# Fitting a minibinder to a Sutterella rubredoxin

Our target was rubredoxin from Sutterella, one of a family of small electron carriers that hold iron with cysteines.

Target sequence: MPEENSGRFTKGSEIEALLDRLAAERVPPDARMQCKVCWYVYDPAEGCPEENILPGTPFRDLPDEFVCPDCGHPKSAFIPADEDH

Starting binder, a helical design of 89 residues: SNLSKKEIRRIKREARRLLRIVIRRLRNLIRKKKNGEISFLEFKREMREIHAYLREYKKLAYKLPEKDPELEREKEEIRALFRELDALQ

Structure prediction before any mutation:
């Protein structure tokens, strides 16, 4: 196997990761994102001032070390919010 | 911001009150979930209320000039309670 890197899709788990990335890339920049652990909602219109994140910041632009301010789980725990009002 | 020592103490007291409400509600929610005593709709409503209290807490805590060790301990408890609740899903 000449090359095994994160950018190659040779197994089902790598295919799953690609599909997750494509789904994330379809998310509009103003979409609300919800922590799947505690259900905290990150709203780009509000930002997150306690983490020095200004209003208008899309979730994808948050630093990789961003954590849920309520439960401490990482950025990867967030999914697009299902707004059921 | 130039808050007086009296104002800082008042803010810490109110912030602690809010976190203790959250802790109590999370513990109650975990108990109900373990006992099968709560519907999905009631669970969703209670989670919204918990986050409303946390939002008010964050508004107060943002005003403080430095981290308060007692508040930080209560935040860690809240994180642990959320993890426990998630494990029951």
């Amino acid at each position: 196997m000449p090359e095994e890197n994160s950018g190659r899709f040779t197994k089902g788990s790598e295919i799953e990761a690609l599909l997750d990335r494509l789904a994330a890339e379809r998310v509009p920049p103003d979409a609300r994102m919800q922590c799947k652990v505690c259900w905290y909602v990150y709203d780009p219109a509000e930002g997150c001032p306690e983490e020095n994140i200004l209003p208008g910041t899309p979730f994808r632009d948050l630093p990789d070390e961003f954590v849920c301010p309520d439960c401490g789980h990482p950025k990867s725990a967030f999914i697009p919010a299902d707004e059921d009002h | 911001s130039n808050l007086s020592k009296k104002e800082i103490r008042r803010i810490k007291r109110e912030a602690r009150r809010l976190l203790r409400i959250v802790i109590r509600r999370l513990r109650n929610l975990i108990r109900k979930k373990k006992n099968g005593e709560i519907s999905f709709l009631e669970f969703k409503r209670e989670m919204r209320e918990i986050h409303a209290y946390l939002r008010e807490y964050k508004k107060l805590a943002y005003k403080l000039p430095e981290k308060d060790p007692e508040l930080e301990r209560e935040k860690e408890e809240i994180r642990a309670l959320f993890r426990e609740l998630d494990a029951l899903q």

The site joined the target's aromatic strand residues W39 and Y40 to loops bearing cysteines C38 and C71 and acidic residues such as E50 and D70. The binder faced it with its second and third helices.

Every structure here was computed, as was every verdict on binding; nothing was measured. We compared each mutant with the best design so far, the incumbent, and swaps were carried forward only when they beat it.

## The cysteine loops and their neighbours

Swapping F to L at position 82 made for a worse predicted binder. From helix 3, the phenylalanine had rested against the target's C38, D70 and C71. The mutant could not be placed reliably, so its contacts were unknown, but the smaller leucine probably covered that surface less well.

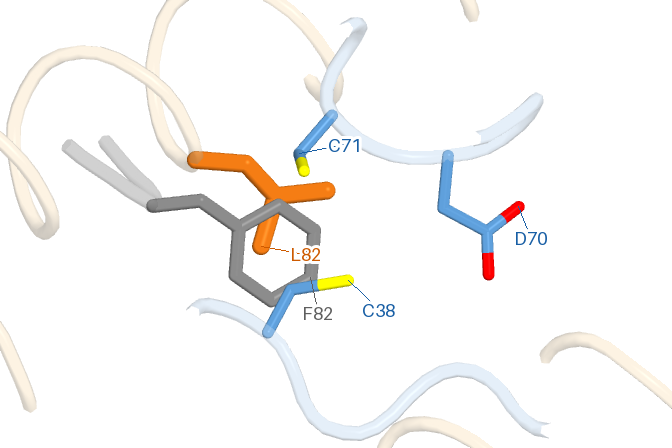
F to L at binder position 82, with the old side chain gray, the new one orange, and target residues C38, D70 and C71 blue. Only one of the repeated predictions is pictured each time, with dashes for its possible hydrogen bonds; the text counts only contacts that most of the models share.

K to E at position 58 produced far looser predicted binding than the incumbent's. This helix 2 lysine had lain against the target's E50 and formed a salt bridge with D70. A glutamate among those acids would presumably turn attraction into repulsion.

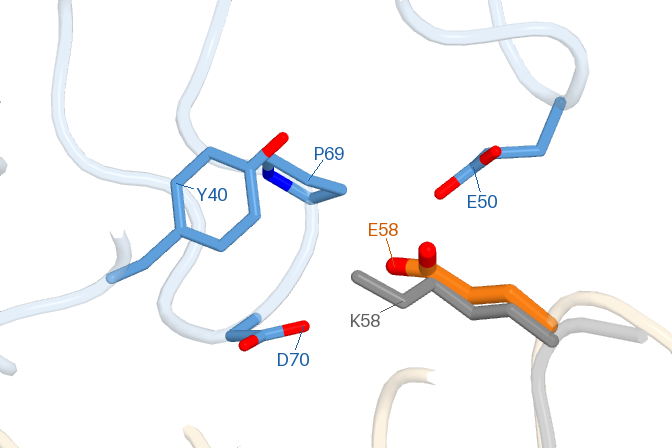
K to E at position 58, overlaid on the incumbent's pose near target Y40, E50, P69 and D70.

The binder carrying F to K at position 40 underperformed the incumbent in modelled binding. Its helix 2 phenylalanine had met the target's W39, and a flexible, charged lysine was likely a poor partner for that broad ring.

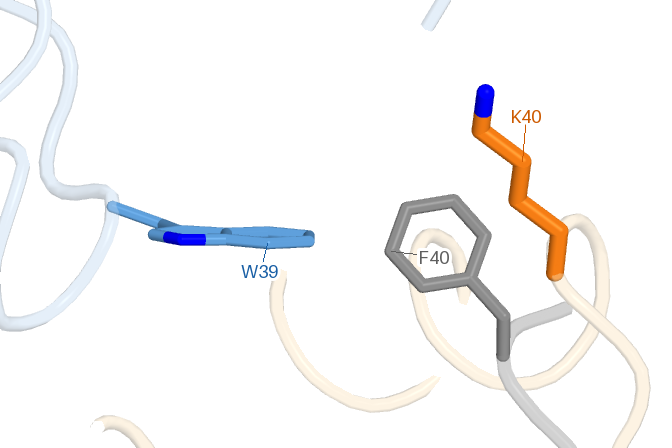
F to K at position 40, beside target W39.

With K to M at position 44, R to A at position 48 and D to N at position 86, the computed interaction was weakened. On helix 2, K44 had touched the target's W39 and paired with D84, while R48 grazed D84 and H85. On helix 3, D86 had met the target's V37. Lost attraction to D84 was plausible, but no swap could be singled out.

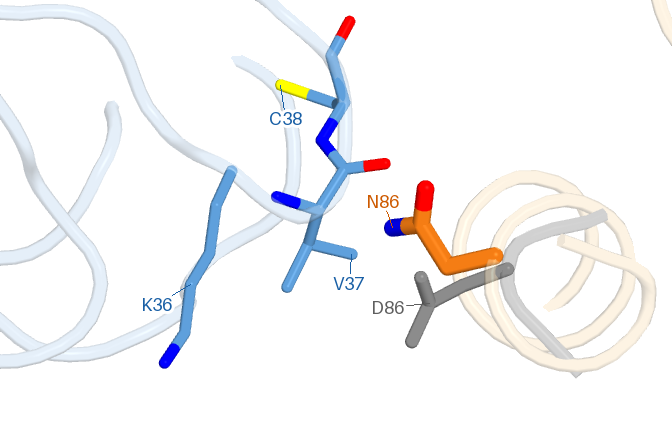
D to N at position 86, overlaid on the incumbent's pose near target K36, V37 and C38.

Following L to I at position 54, the complex was predicted to be less stable. The helix 2 leucine had leaned on the target's D70. Isoleucine branches closer to the backbone, which may have suited both that contact and the helix less well.

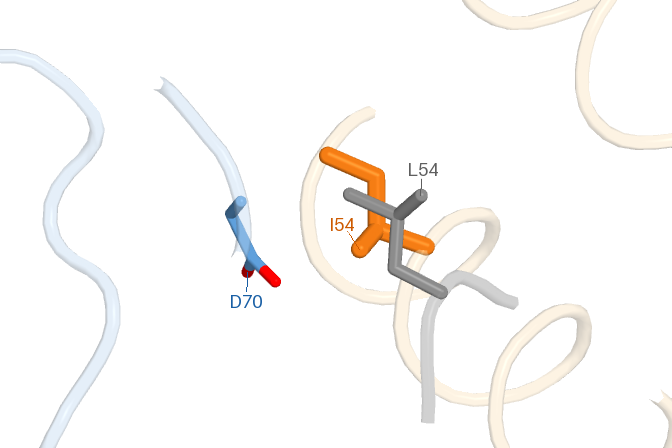
L to I at position 54, beside target D70.

For the mutant combining M to L at position 47, K to I at position 58 and F to Y at position 82, predicted affinity declined. The binder's M47, on helix 2, had covered the target's C38 and W39. These swaps reshaped side chains facing the cysteines and removed the charge that paired with the target's D70, so any of them could have contributed.

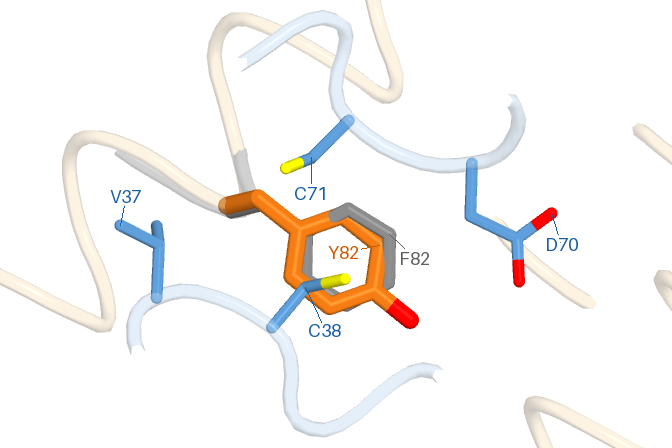
F to Y at position 82, overlaid on the incumbent's pose near target V37, C38, D70 and C71.

F to R at position 82 made for a far worse binder in the prediction. You might have expected arginine to pair with the target's D70, but no dependable arrangement emerged. Together with the leucine result, this suggested that the cysteine surface preferred a flat, nonpolar ring.

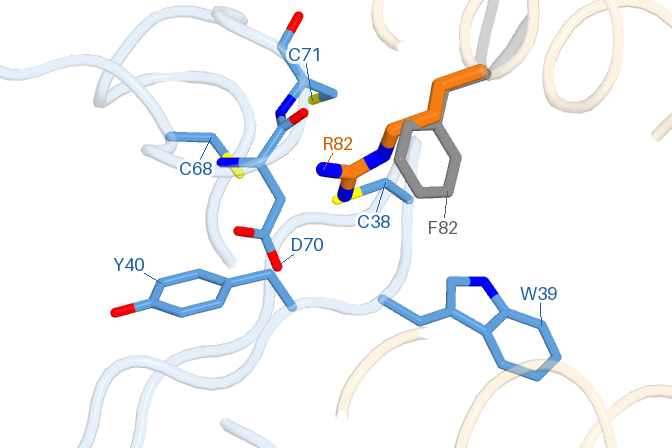
F to R at position 82, overlaid on the incumbent's pose near target C38, W39, Y40, C68, D70 and C71.

## The acidic loops and the aromatic strand

K to Q at position 58 produced much looser computed binding. Neutral glutamine could not replace the salt bridge to the target's D70, so repulsion was apparently not needed for a large loss. Yet the earlier mutant containing isoleucine here had suffered less, a difference that charge alone did not explain.

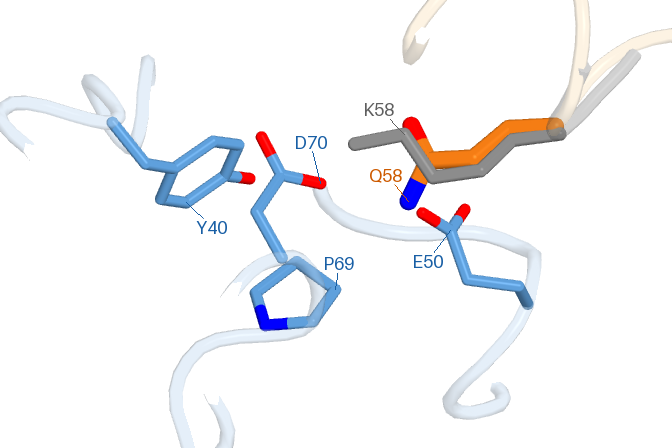
K to Q at position 58, overlaid on the incumbent's pose near target Y40, E50, P69 and D70.

A binder carrying H to M at position 51, Y to E at position 62 and D to L at position 86 fell far short of the incumbent in predicted binding. From helix 2, H51 had nestled against the target's W39 and hydrogen-bonded to D70 and the backbone of C38 and Y40. Methionine could not reproduce that network. The binder's Y62 had touched the target's P49 and E50, where another acid might be repelled, and its D86 had met V37, so the blame remained undivided.

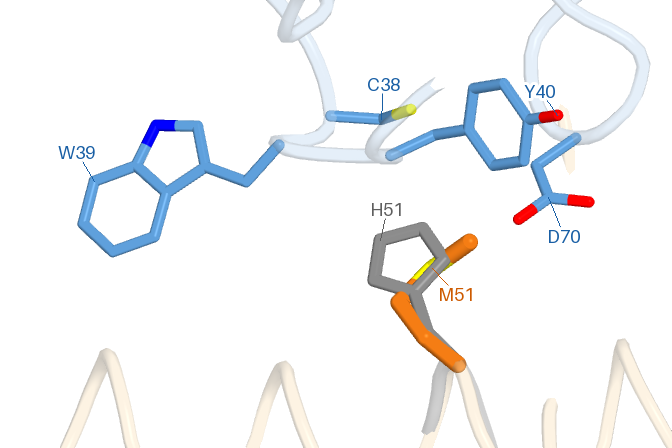
H to M at position 51, overlaid on the incumbent's pose near target C38, W39, Y40 and D70.

In the mutant with K to E at position 44, the modelled interaction was greatly weakened. Lysine had lain along the target's W39 and reached D84. The shorter glutamate probably offered less to the ring while repelling the acid.

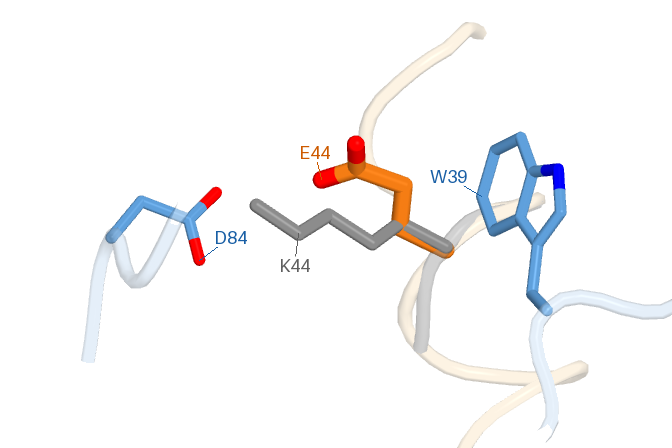
K to E at position 44, overlaid on the incumbent's pose near target W39 and D84.

## Helix 3 and the flanks of the site

Following R to S at position 79, the computed complex was less stable. This helix 3 arginine had rested on the target's C71, which serine was probably too short to reach.

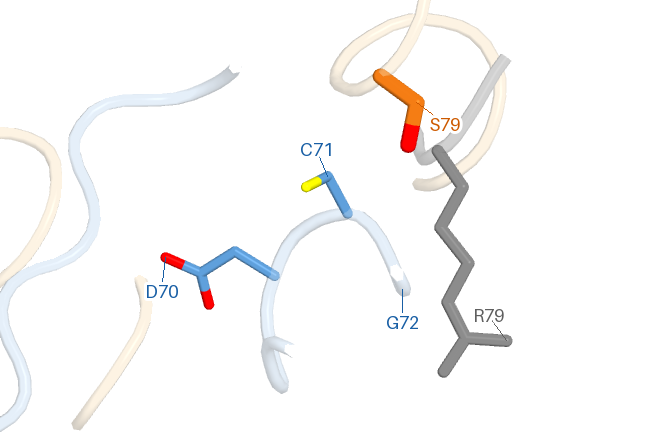
R to S at position 79, beside target D70, C71 and G72.

For F to L at position 43, K to A at position 44 and F to L at position 82 together, predicted affinity declined sharply. The binder's F43 and K44 had both contacted the target's W39. Since the swap at 82 had cost less alone, thinning the cover over W39 likely added to the loss.

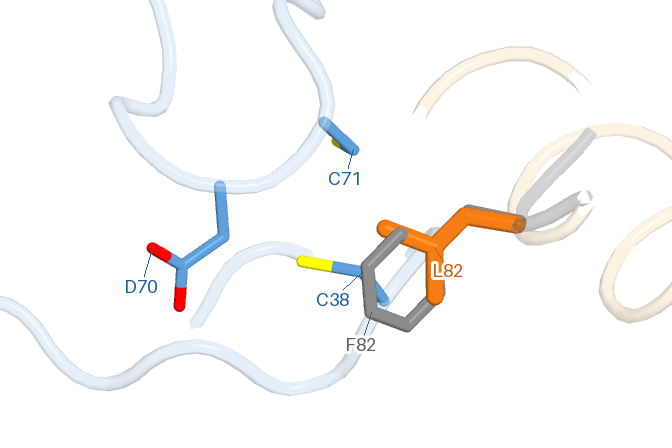
F to L at position 82, overlaid on the incumbent's pose near target C38, D70 and C71.

R to A at position 79 made for a poorer predicted binder. Alanine suits helices better than serine, yet both lost ground, which pointed to arginine's reach toward the target's C71 as the missing feature.

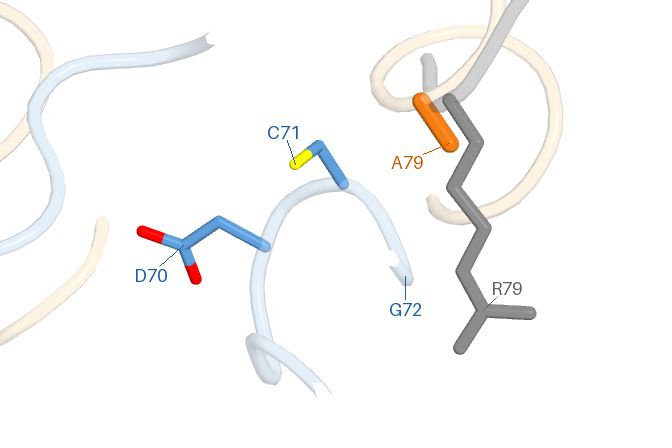
R to A at position 79, beside target D70, C71 and G72.

Combining R to K at position 48, R to E at position 55 and R to E at position 83 produced far looser modelled binding. The binder's R48 had only brushed the target's D84 and H85, its R55 had no persistent partner, and its R83 had touched H73. Those contacts explained little, though two charge reversals facing an acidic target may have been costly.

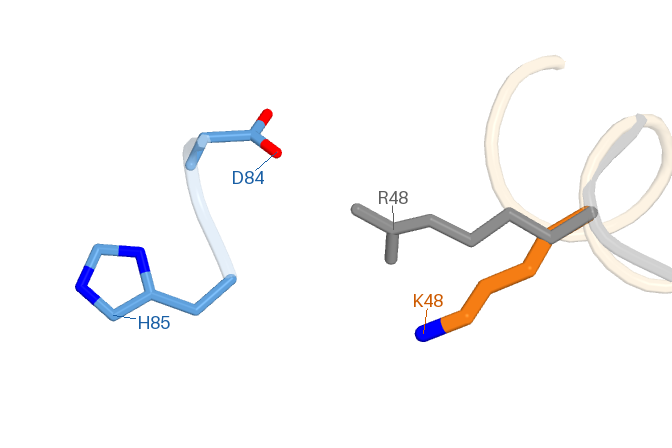
R to K at position 48, overlaid on the incumbent's pose near target D84 and H85.

The binder carrying D to H at position 86 outperformed the incumbent in predicted binding and replaced it. Old and new side chains both sat against the target's V37, so the contacts did not explain the gain. Perhaps a largely neutral ring suited valine better than a carboxylate did.

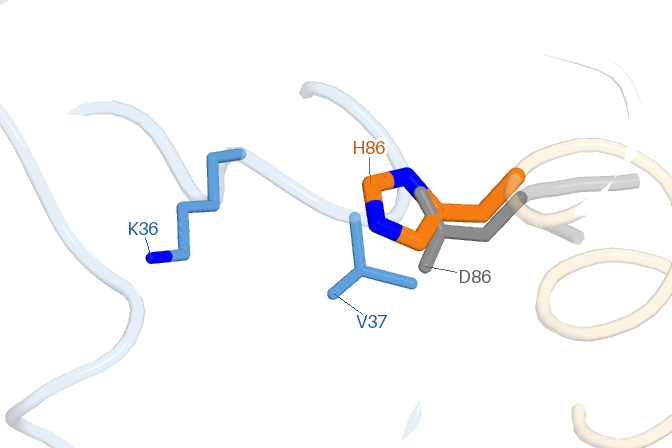
D to H at position 86, beside target K36 and V37.

When L to I at position 54, F to W at position 82 and Q to E at position 89 were added, the predicted interaction was greatly weakened. The isoleucine, facing the target's D70, had already lost ground alone, and tryptophan may have crowded the cysteines. The binder's terminal Q89 had only skimmed the target's W39. Without a trustworthy model of this complex, the causes stayed uncertain.

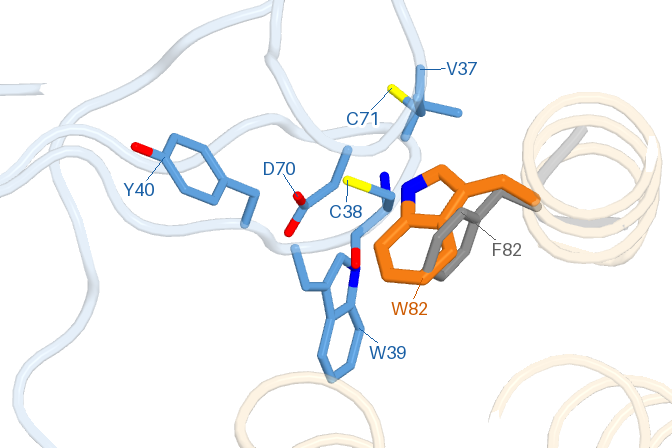
F to W at position 82, overlaid on the incumbent's pose near target V37, C38, W39, Y40, D70 and C71.

Following R to D at position 83, the modelled complex was more stable, and the swap joined H86 in the incumbent. Arginine had simply rested against the target's H73, whereas aspartate formed a hydrogen bond with it. A carboxylate readily accepts such a bond from histidine, which probably accounted for the gain.

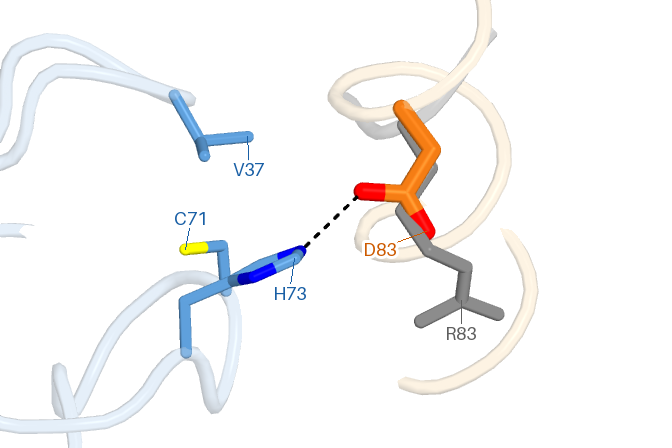
R to D at position 83, beside target V37, C71 and H73.

## Helix 2 against the acidic patch

For the mutant with R to M at position 24, K to R at position 58 and K to R at position 59, predicted affinity improved, and all three swaps were kept. The incumbent's K58 had formed salt bridges with the target's E50 and D70. R58 kept the D70 bridge, still touched E50 and also reached P69. The binder's R59 now grazed E50, while position 24, on helix 1, had no stable contact before or after.

Elsewhere, the binder's R55 gained a salt bridge to the target's E46, and its Y62 a hydrogen bond to N52. Helix 2 may have settled better against the acidic loops, but no single swap could take the credit.

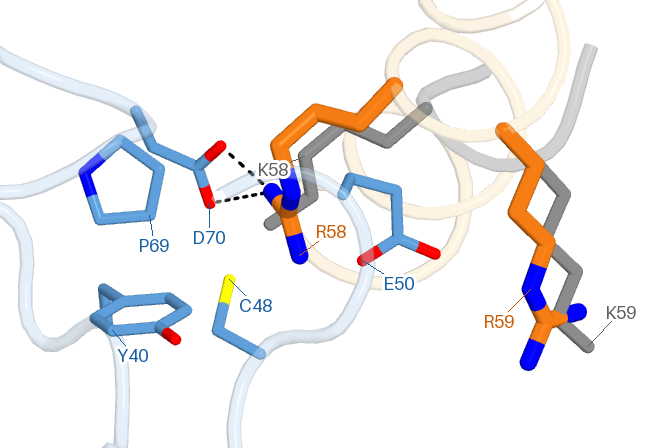
K to R at positions 58 and 59, beside target Y40, C48, E50, P69 and D70.

## The whole interface

That mutant was the best overall, predicted to bind far better than the start, and it carried M24, R58, R59, D83 and H86.

Final sequence: SNLSKKEIRRIKREARRLLRIVIMRLRNLIRKKKNGEISFLEFKREMREIHAYLREYRRLAYKLPEKDPELEREKEEIRALFDELHALQ

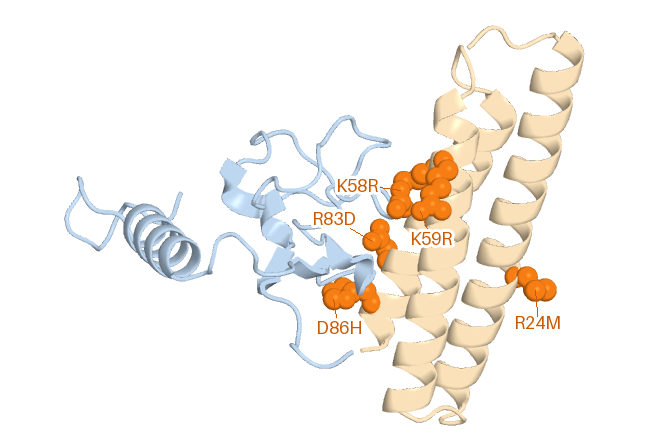
The final complex, with the target pale blue, the binder pale orange and the side chains that differ from the start as orange spheres.

So what did this target want? The predictions favored nonpolar cover for its W39 and C38, supplied by the binder's F40, F43 and M47 and the long chain of K44. Around the target's D70 and C71, they favored leucine at 54, a long arginine at 79 and phenylalanine at 82. The binder's H51 supplied hydrogen bonds between these regions, although it was never changed alone.

Toward the acidic loops, the favored design presented positive side chains at 55 and 58, with tyrosine at 62. On helix 3, it offered a hydrogen-bond acceptor at 83 for the target's H73, and histidine at 86, which in the final model met both V37 and the backbone of K36.

The predictions argued against acids at binder positions 44 and 58, removing the charge at 58, shortening 79, rebranching 54 or giving up the phenylalanines at 40 and 82.